# Changing a nanobody's interface with Cas2

The target is the CRISPR-associated endoribonuclease Cas2.

Target sequence: MKNMRCIYVVYDIQDDGLRSNLANILLFYGLHRVQYSVFNGLISMEDKYNLLREINSLSIGKEDKIHIFDLCKNCMSNAIMIGKIDEGKEHIIF

Starting nanobody, numbered sequentially along its chain: EVQLVESGGGLVQPGGSLRLSCAASGFTFSIYAMAWFRQAPGKEREFVAESDSDGIIEYGASVVGRFTMSRDDSKNTVYLQMNSLRAEDTAVYYCAAVHLPLIGGKLLYWGQGTLVTVSS

This is the structural model for those sequences.
Amino acid sequence: MKNMRCIYVVYDIQDDGLRSNLANILLFYGLHRVQYSVFNGLISMEDKYNLLREINSLSIGKEDKIHIFDLCKNCMSNAIMIGKIDEGKEHIIF
Amino acid sequence: EVQLVESGGGLVQPGGSLRLSCAASGFTFSIYAMAWFRQAPGKEREFVAESDSDGIIEYGASVVGRFTMSRDDSKNTVYLQMNSLRAEDTAVYYCAAVHLPLIGGKLLYWGQGTLVTVSS
Repeated sequence: MKNMRCIYVVYDIQDDGLRSNLANILLFYGLHRVQYSVFNGLISMEDKYNLLREINSLSIGKEDKIHIFDLCKNCMSNAIMIGKIDEGKEHIIF
Repeated sequence: EVQLVESGGGLVQPGGSLRLSCAASGFTFSIYAMAWFRQAPGKEREFVAESDSDGIIEYGASVVGRFTMSRDDSKNTVYLQMNSLRAEDTAVYYCAAVHLPLIGGKLLYWGQGTLVTVSS
């Protein structure tokens, strides 16, 4: 419960199977899809490291990219979001 | 090649103190977040402490006020000073290194662990 982290994961994965697998992993850890290849949510410090371990074990291709942002609370409060925002319980809306 | 080597574990009595070290090599230490986790038998790894690359430190609720993490970028080393030790602190303590903006490499490395036993 304590030590919650605001995580964004942004990826570009060419293989459909691997891309779906990554998305399912992100959903399992409680992140929500906010764009086609962008997930965001609050997770515990333990779950952050478990997520990182699972991503580390993926065999991504030469052209594949995964970027993970661990954002401070103040950084997220200053985020600007334009467009329709899902008012889900685990999304950060600013 | 990336290596994280923990040391300083051992047997200590309740109420005692112990200092762990994690020496790092094979990467640019100053840009990595460094962390301590622990794992007691039959349990999942538990977060102990994390220092980001700017030196901002977070502690797990079970250790806050008793454990102090520090990092020395000149020696590529992080430390965990453990005070007021309790039997429930008995675990293998693991060092981890993380660099989240990753292209092409590994984003998480673990050490092999050092055993801490708190017992009368």

All structures and binding outcomes described here are predictions, with no laboratory measurement behind them.

## 1. Y59W + L100F + L108R

The first variant changed three binder residues. Y59 in CDR2 had a backbone hydrogen bond to target N3. In CDR3, L100 rested on target I68, while L108 lay against target Y49, L52 and R53 and made a backbone hydrogen bond to N56.

The calculation disfavored the combination, and the starting design remained the reference. No reliable complex emerged. Arginine beside a hydrophobic patch and the positive target R53 was a plausible liability, but the three effects could not be separated.

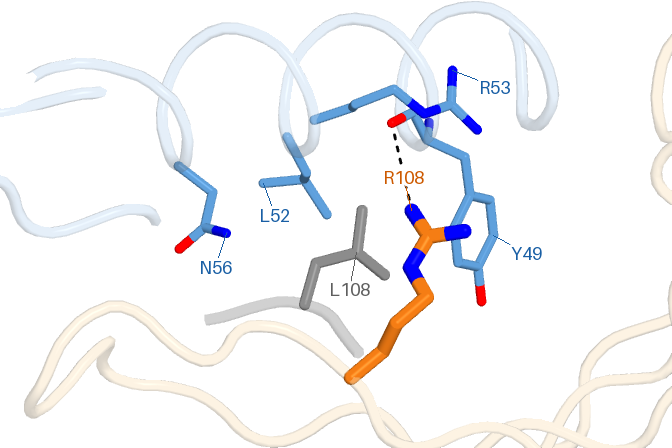
L108R is shown with target Y49, L52, R53 and N56, with the old side chain in gray, the new one in orange and target residues in blue. The close-ups each come from a single predicted structure, whose polar contacts are dashed; the discussion ignores those that don't recur across predictions.

## 2. L100P

Proline replaced the CDR3 leucine that touched I68 on a target strand. The calculation was indifferent, and the reference stood. P100 held no lasting contact with the target, which suggested that the leucine contributed little in this design.

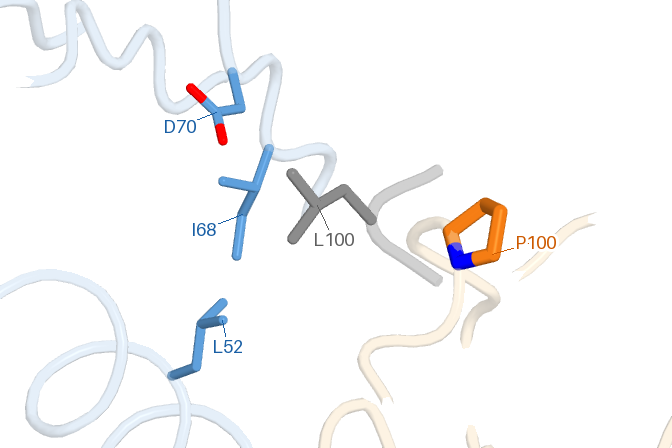
L100P is shown near target L52, I68 and D70.

## 3. E50W

Binder E50, in CDR2, formed a salt bridge with target K48, hydrogen-bonded to Y49 and lay against M45 and Y49. It also sat near the like charge of target D70.

Tryptophan here was disfavored by the calculation and was dropped. The binder could not be placed with confidence. Losing the carboxylate's two polar interactions probably outweighed any relief from repulsion by D70.

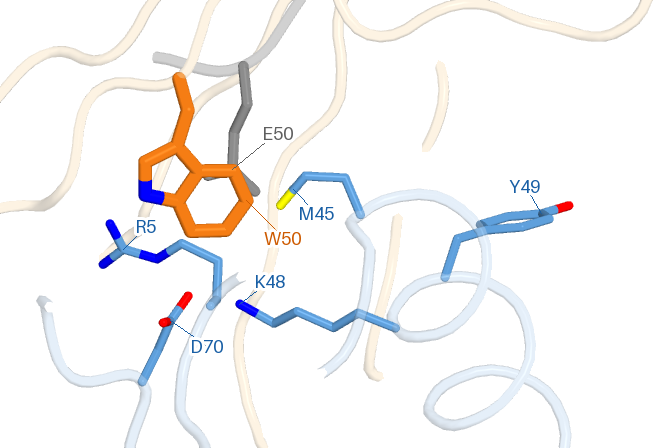
E50W is shown among target R5, M45, K48, Y49 and D70.

## 4. L108I

This change exchanged one isomer for another at the CDR3 position covering target helix residues Y49, L52 and R53.

The calculation disfavored it, so leucine stayed. The variant had no dependable binding pose. Isoleucine is equally large and similarly hydrophobic but branches closer to the backbone, so the site appeared sensitive to shape.

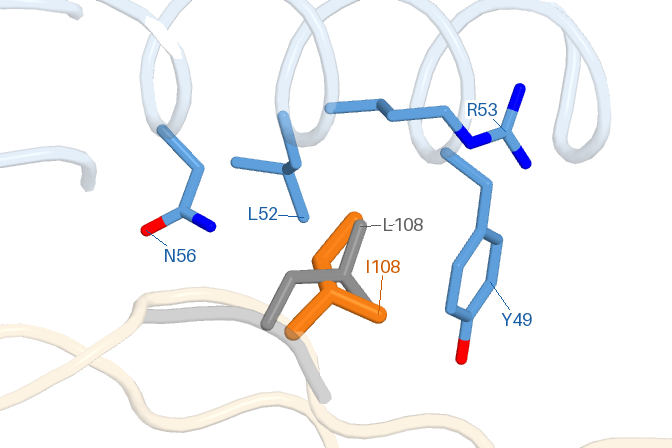
L108I is shown against target Y49, L52, R53 and N56.

## 5. L100I

The same exchange was made at binder L100, whose partner was target I68. It was neither favored nor disfavored, and the reference was retained. I100 made no persistent contact, and binder L108 lost touch with target L52. As with proline, the packing at position 100 seemed dispensable at this stage.

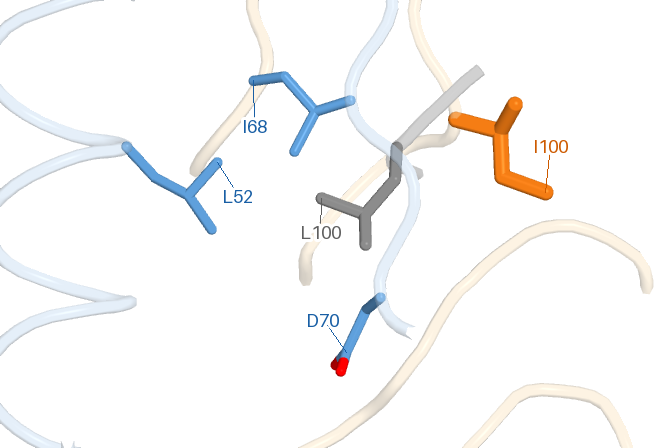
L100I is shown near target L52, I68 and D70.

## 6. L102R

Binder L102, further along CDR3, only grazed target I66 and H67. Its replacement by arginine was favored by the calculation, and this variant became the reference.

R102 had no stable target contact, and binder L107 lost its packing on target I55, so the contacts did not explain the gain. A charged side chain may simply have suited a fairly exposed position.

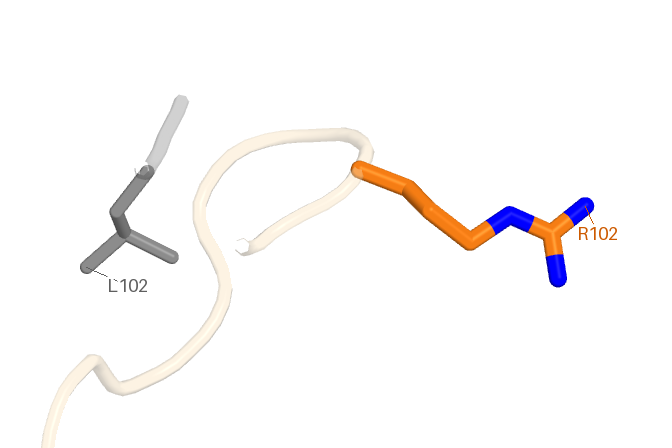
L102R is shown with the old binder laid onto the new pose, with no target residue near enough to draw.

## 7. P101I + I103E + L107M

Three CDR3 positions changed together. P101 and I103 had no regular target partners, while L107 touched target L52 and N56 and made a backbone hydrogen bond to N56.

The calculation favored the set, and all three changes entered the reference. I101 packed against target H67, and E103 lay along K65 and hydrogen-bonded to H67. M107 kept the bond to N56 and reached target L52, I55 and I68. The unchanged binder L100 now packed on L52 and I68 and formed a hydrogen bond between its own backbone and that of I68.

CDR3 thus engaged both the target helix and the neighboring strand. Removing proline may have freed the loop to lie along the strand, and flexible methionine may have fitted the hydrophobic surface between them. No change was tested alone, so the credit belonged to the group.

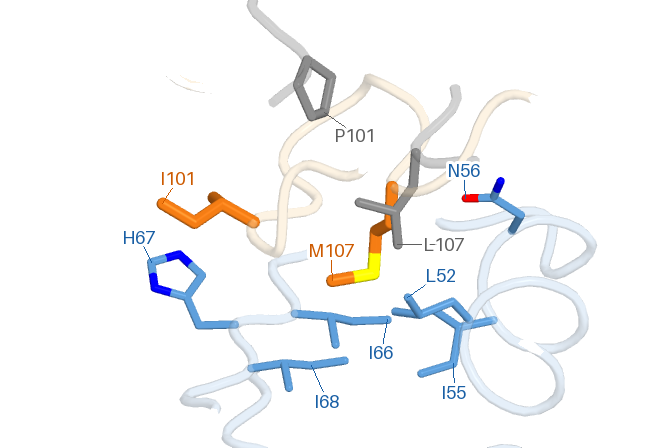
L107M and P101I are shown with target L52, I55, N56, I66, H67 and I68.

## 8. V98A

Binder V98, near the beginning of CDR3, sat against target Y49 and L52. Trimming it to alanine was favored by the calculation and was carried forward.

A98 still touched Y49 but no longer reached L52. The smaller side chain may have let the surrounding loop settle more comfortably against the helix, although no new contact confirmed this.

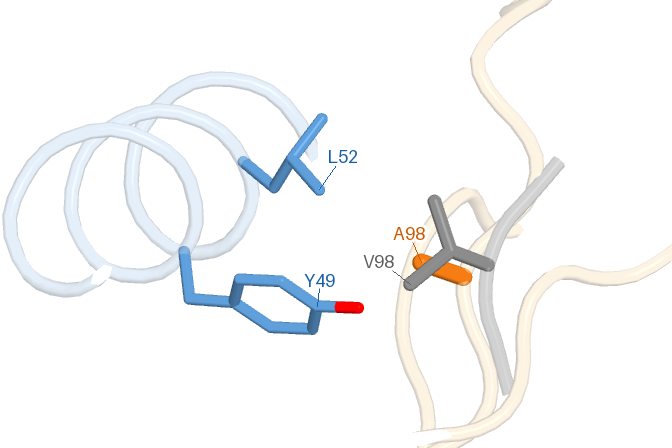
V98A is shown beside target Y49 and L52.

## 9. L100Y

By now binder L100 packed on target L52 and I68, and its backbone was paired with that of I68. Tyrosine in its place was disfavored, leaving the reference unchanged.

Y100 preserved those interactions and added a hydrogen bond to target K48. However, binder R102 lost a hydrogen bond that it had acquired to the backbone of target N56. The larger ring may have shifted the loop, paying for a local gain with a loss nearby.

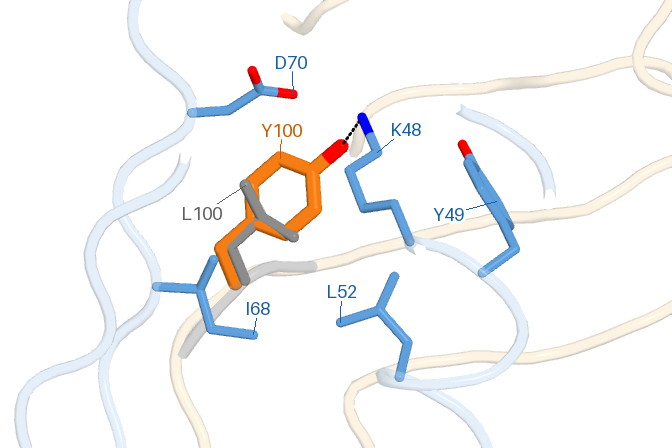
L100Y is shown among target K48, Y49, L52, I68 and D70.

## 10. L108Y

Tyrosine was next placed at binder L108, which still covered target Y49, L52 and R53. The calculation strongly disfavored this variant, and it was discarded.

No credible pose was found. Together with the isoleucine result, this pointed to a site closely matched to leucine, accepting neither different branching nor an aromatic ring.

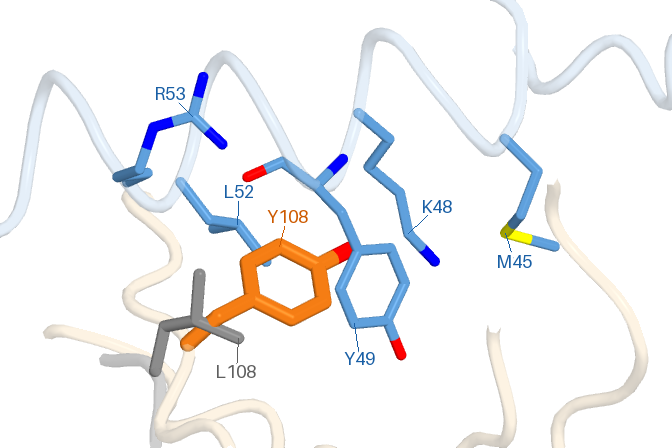
L108Y is shown with the variant laid onto the earlier design's pose, near target M45, K48, Y49, L52 and R53.

## 11. A35V + E58R + A96P

Binder A35 in CDR1 and A96 at the base of CDR3 both touched target Y49. E58 in CDR2 formed a salt bridge with target R5, and both packed against and hydrogen-bonded to N3.

Together the changes were disfavored by the calculation, and none was kept. V35 still touched Y49, but P96 and binder framework residue W110 did not. R58 lost the N3 contacts and lay against the like-charged R5, while binder R45 came close to target R53. Charge repulsion and poorer enclosure of Y49 were both plausible causes, and the variant could not distinguish them.

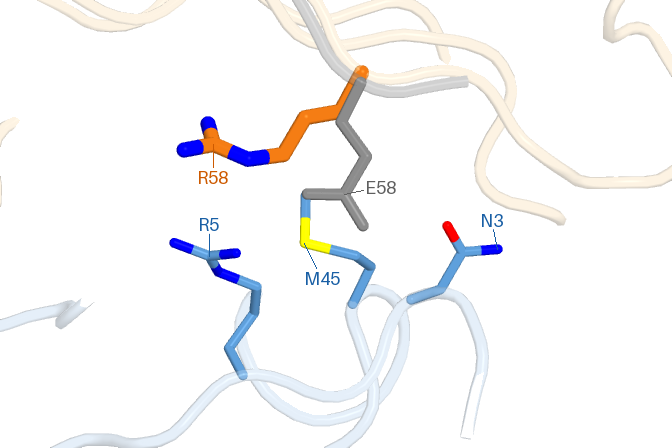
E58R is shown with target N3, R5 and M45.

## 12. E50I

Isoleucine replaced the CDR2 glutamate that paired with target K48, hydrogen-bonded to Y49 and touched M45. This change was heavily disfavored, and the reference stood.

The complex again could not be modelled confidently. Since both a large aromatic and a smaller aliphatic replacement had fared poorly, the missing polar interactions were a likelier explanation than bulk alone.

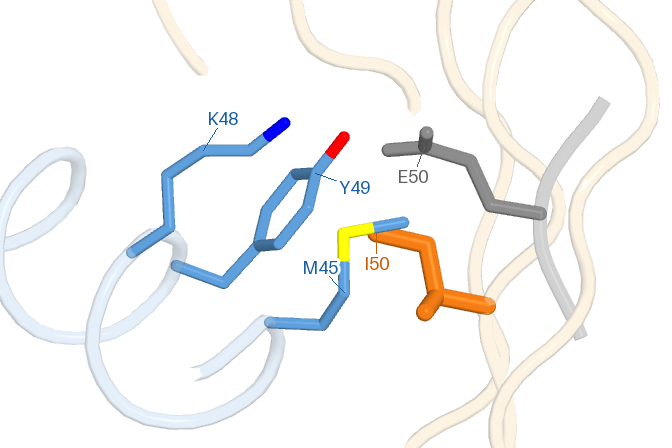
E50I is shown with target M45, K48 and Y49.

## 13. G104P

Binder G104 in CDR3 only brushed I60 in a target loop. With proline there, the calculation showed no clear preference, so glycine was retained.

P104 had no consistent partner. Binder R102 gained packing on target I55 and I66, and M107 on N56, while E103 lost its contacts with K65 and H67. The stiffer loop apparently traded one set of interactions for another of similar value.

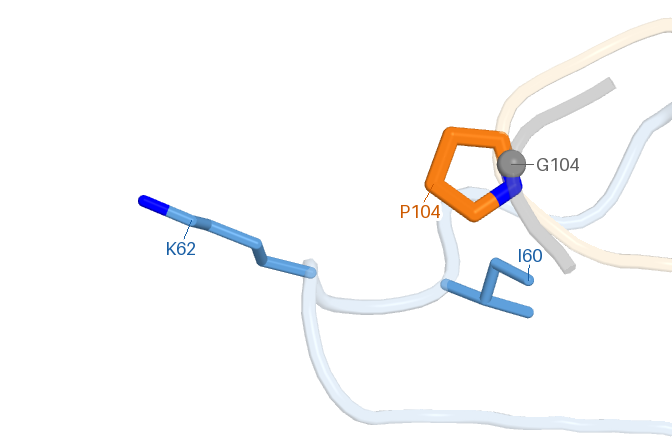
G104P is shown near target I60 and K62.

## 14. Y59M

Binder Y59 in CDR2 met the target only through a backbone hydrogen bond to N3. Methionine was favored by the calculation, giving a new reference.

M59 kept that bond. Nearby, binder framework residue A61 gained packing on target M1 and a backbone hydrogen bond to N3. The benefit therefore seemed indirect: a more flexible side chain may have let this segment approach the target's N terminus.

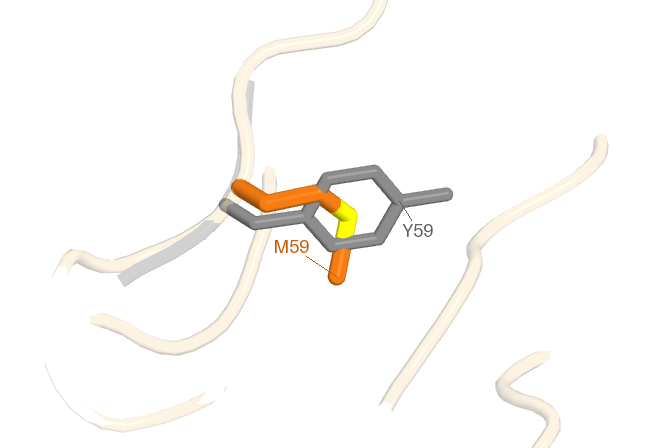
Y59M is shown with no target residue close enough to be drawn.

## 15. A35W

Tryptophan replaced the small CDR1 alanine that lay against target Y49. The calculation disfavored it by a wide margin, and alanine stayed.

No trustworthy pose remained. Y49 was already surrounded by binder side chains, and the indole ring probably claimed space that the target tyrosine needed.

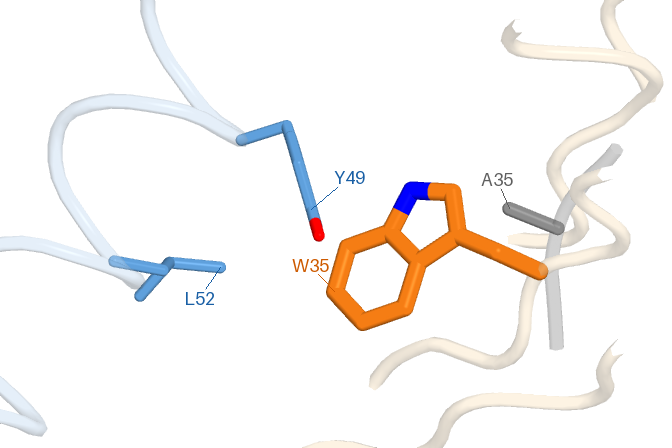
A35W is shown beside target Y49 and L52.

## 16. L100R

Arginine replaced the CDR3 leucine that packed on target L52 and I68 and shared a backbone hydrogen bond with I68. The variant was disfavored by the calculation and was not adopted.

R100 kept the backbone bond but lost both packing contacts, while binder L108 regained a backbone hydrogen bond to target N56. Position 100 had tolerated proline and isoleucine earlier, but with CDR3 seated along the strand, leucine's hydrophobic fit appeared to matter.

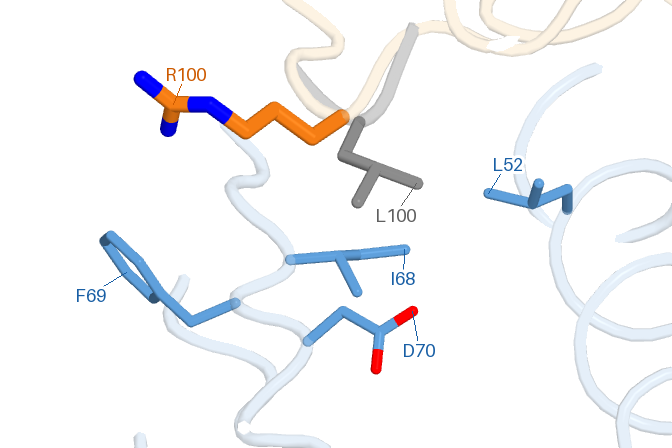
L100R is shown with target L52, I68, F69 and D70.

## The resulting design

The best design was variant 14, carrying Y59M + V98A + P101I + L102R + I103E + L107M. The calculation favored it greatly over the start, and its interface was predicted with confidence.

Its sequence was: EVQLVESGGGLVQPGGSLRLSCAASGFTFSIYAMAWFRQAPGKEREFVAESDSDGIIEMGASVVGRFTMSRDDSKNTVYLQMNSLRAEDTAVYYCAAAHLIREGGKMLYWGQGTLVTVSS

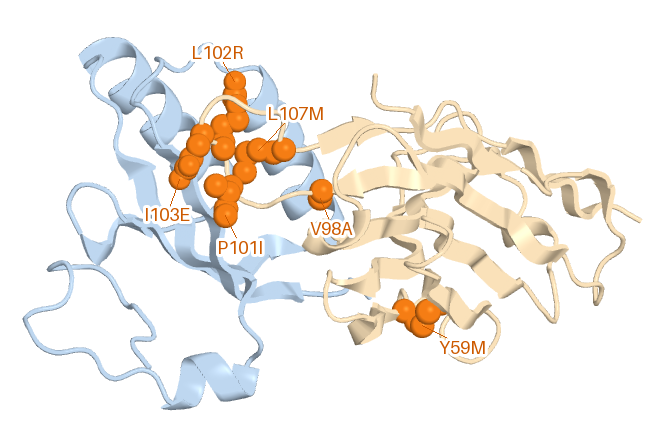
The whole final complex is shown with the target in pale blue, the binder in pale orange and the side chains that differ from the start as orange spheres.

## What the predictions favor against Cas2

The modelled interface centered on target Y49, enclosed by binder A35, F37, A96, A98, L108 and W110. The predictions favored leaving room for this ring, with alanine at 35 and 98 and leucine at 108. Binder F47 extended the contact to target N3, M45 and E46, although it was never varied.

The neighboring hydrophobic surface of target L52, I55 and I68 suited aliphatic side chains, supplied by binder L100 and M107. The preferred CDR3 also followed the target strand, with backbone bonds from L100 to I68 and from R102 to I66, and with I101 and E103 against H67. In the final model, R102 additionally hydrogen-bonded to the backbone of target I55, N56 and L58.

In CDR2, the predictions favored glutamate at 50 for target K48 and Y49, and methionine over tyrosine at 59. They were also consistent with keeping E58 opposite target R5. The changes to avoid were hydrophobic replacements for E50, a bulky ring at 35, departures from leucine at 108, and tyrosine or arginine at 100 once the loop was seated.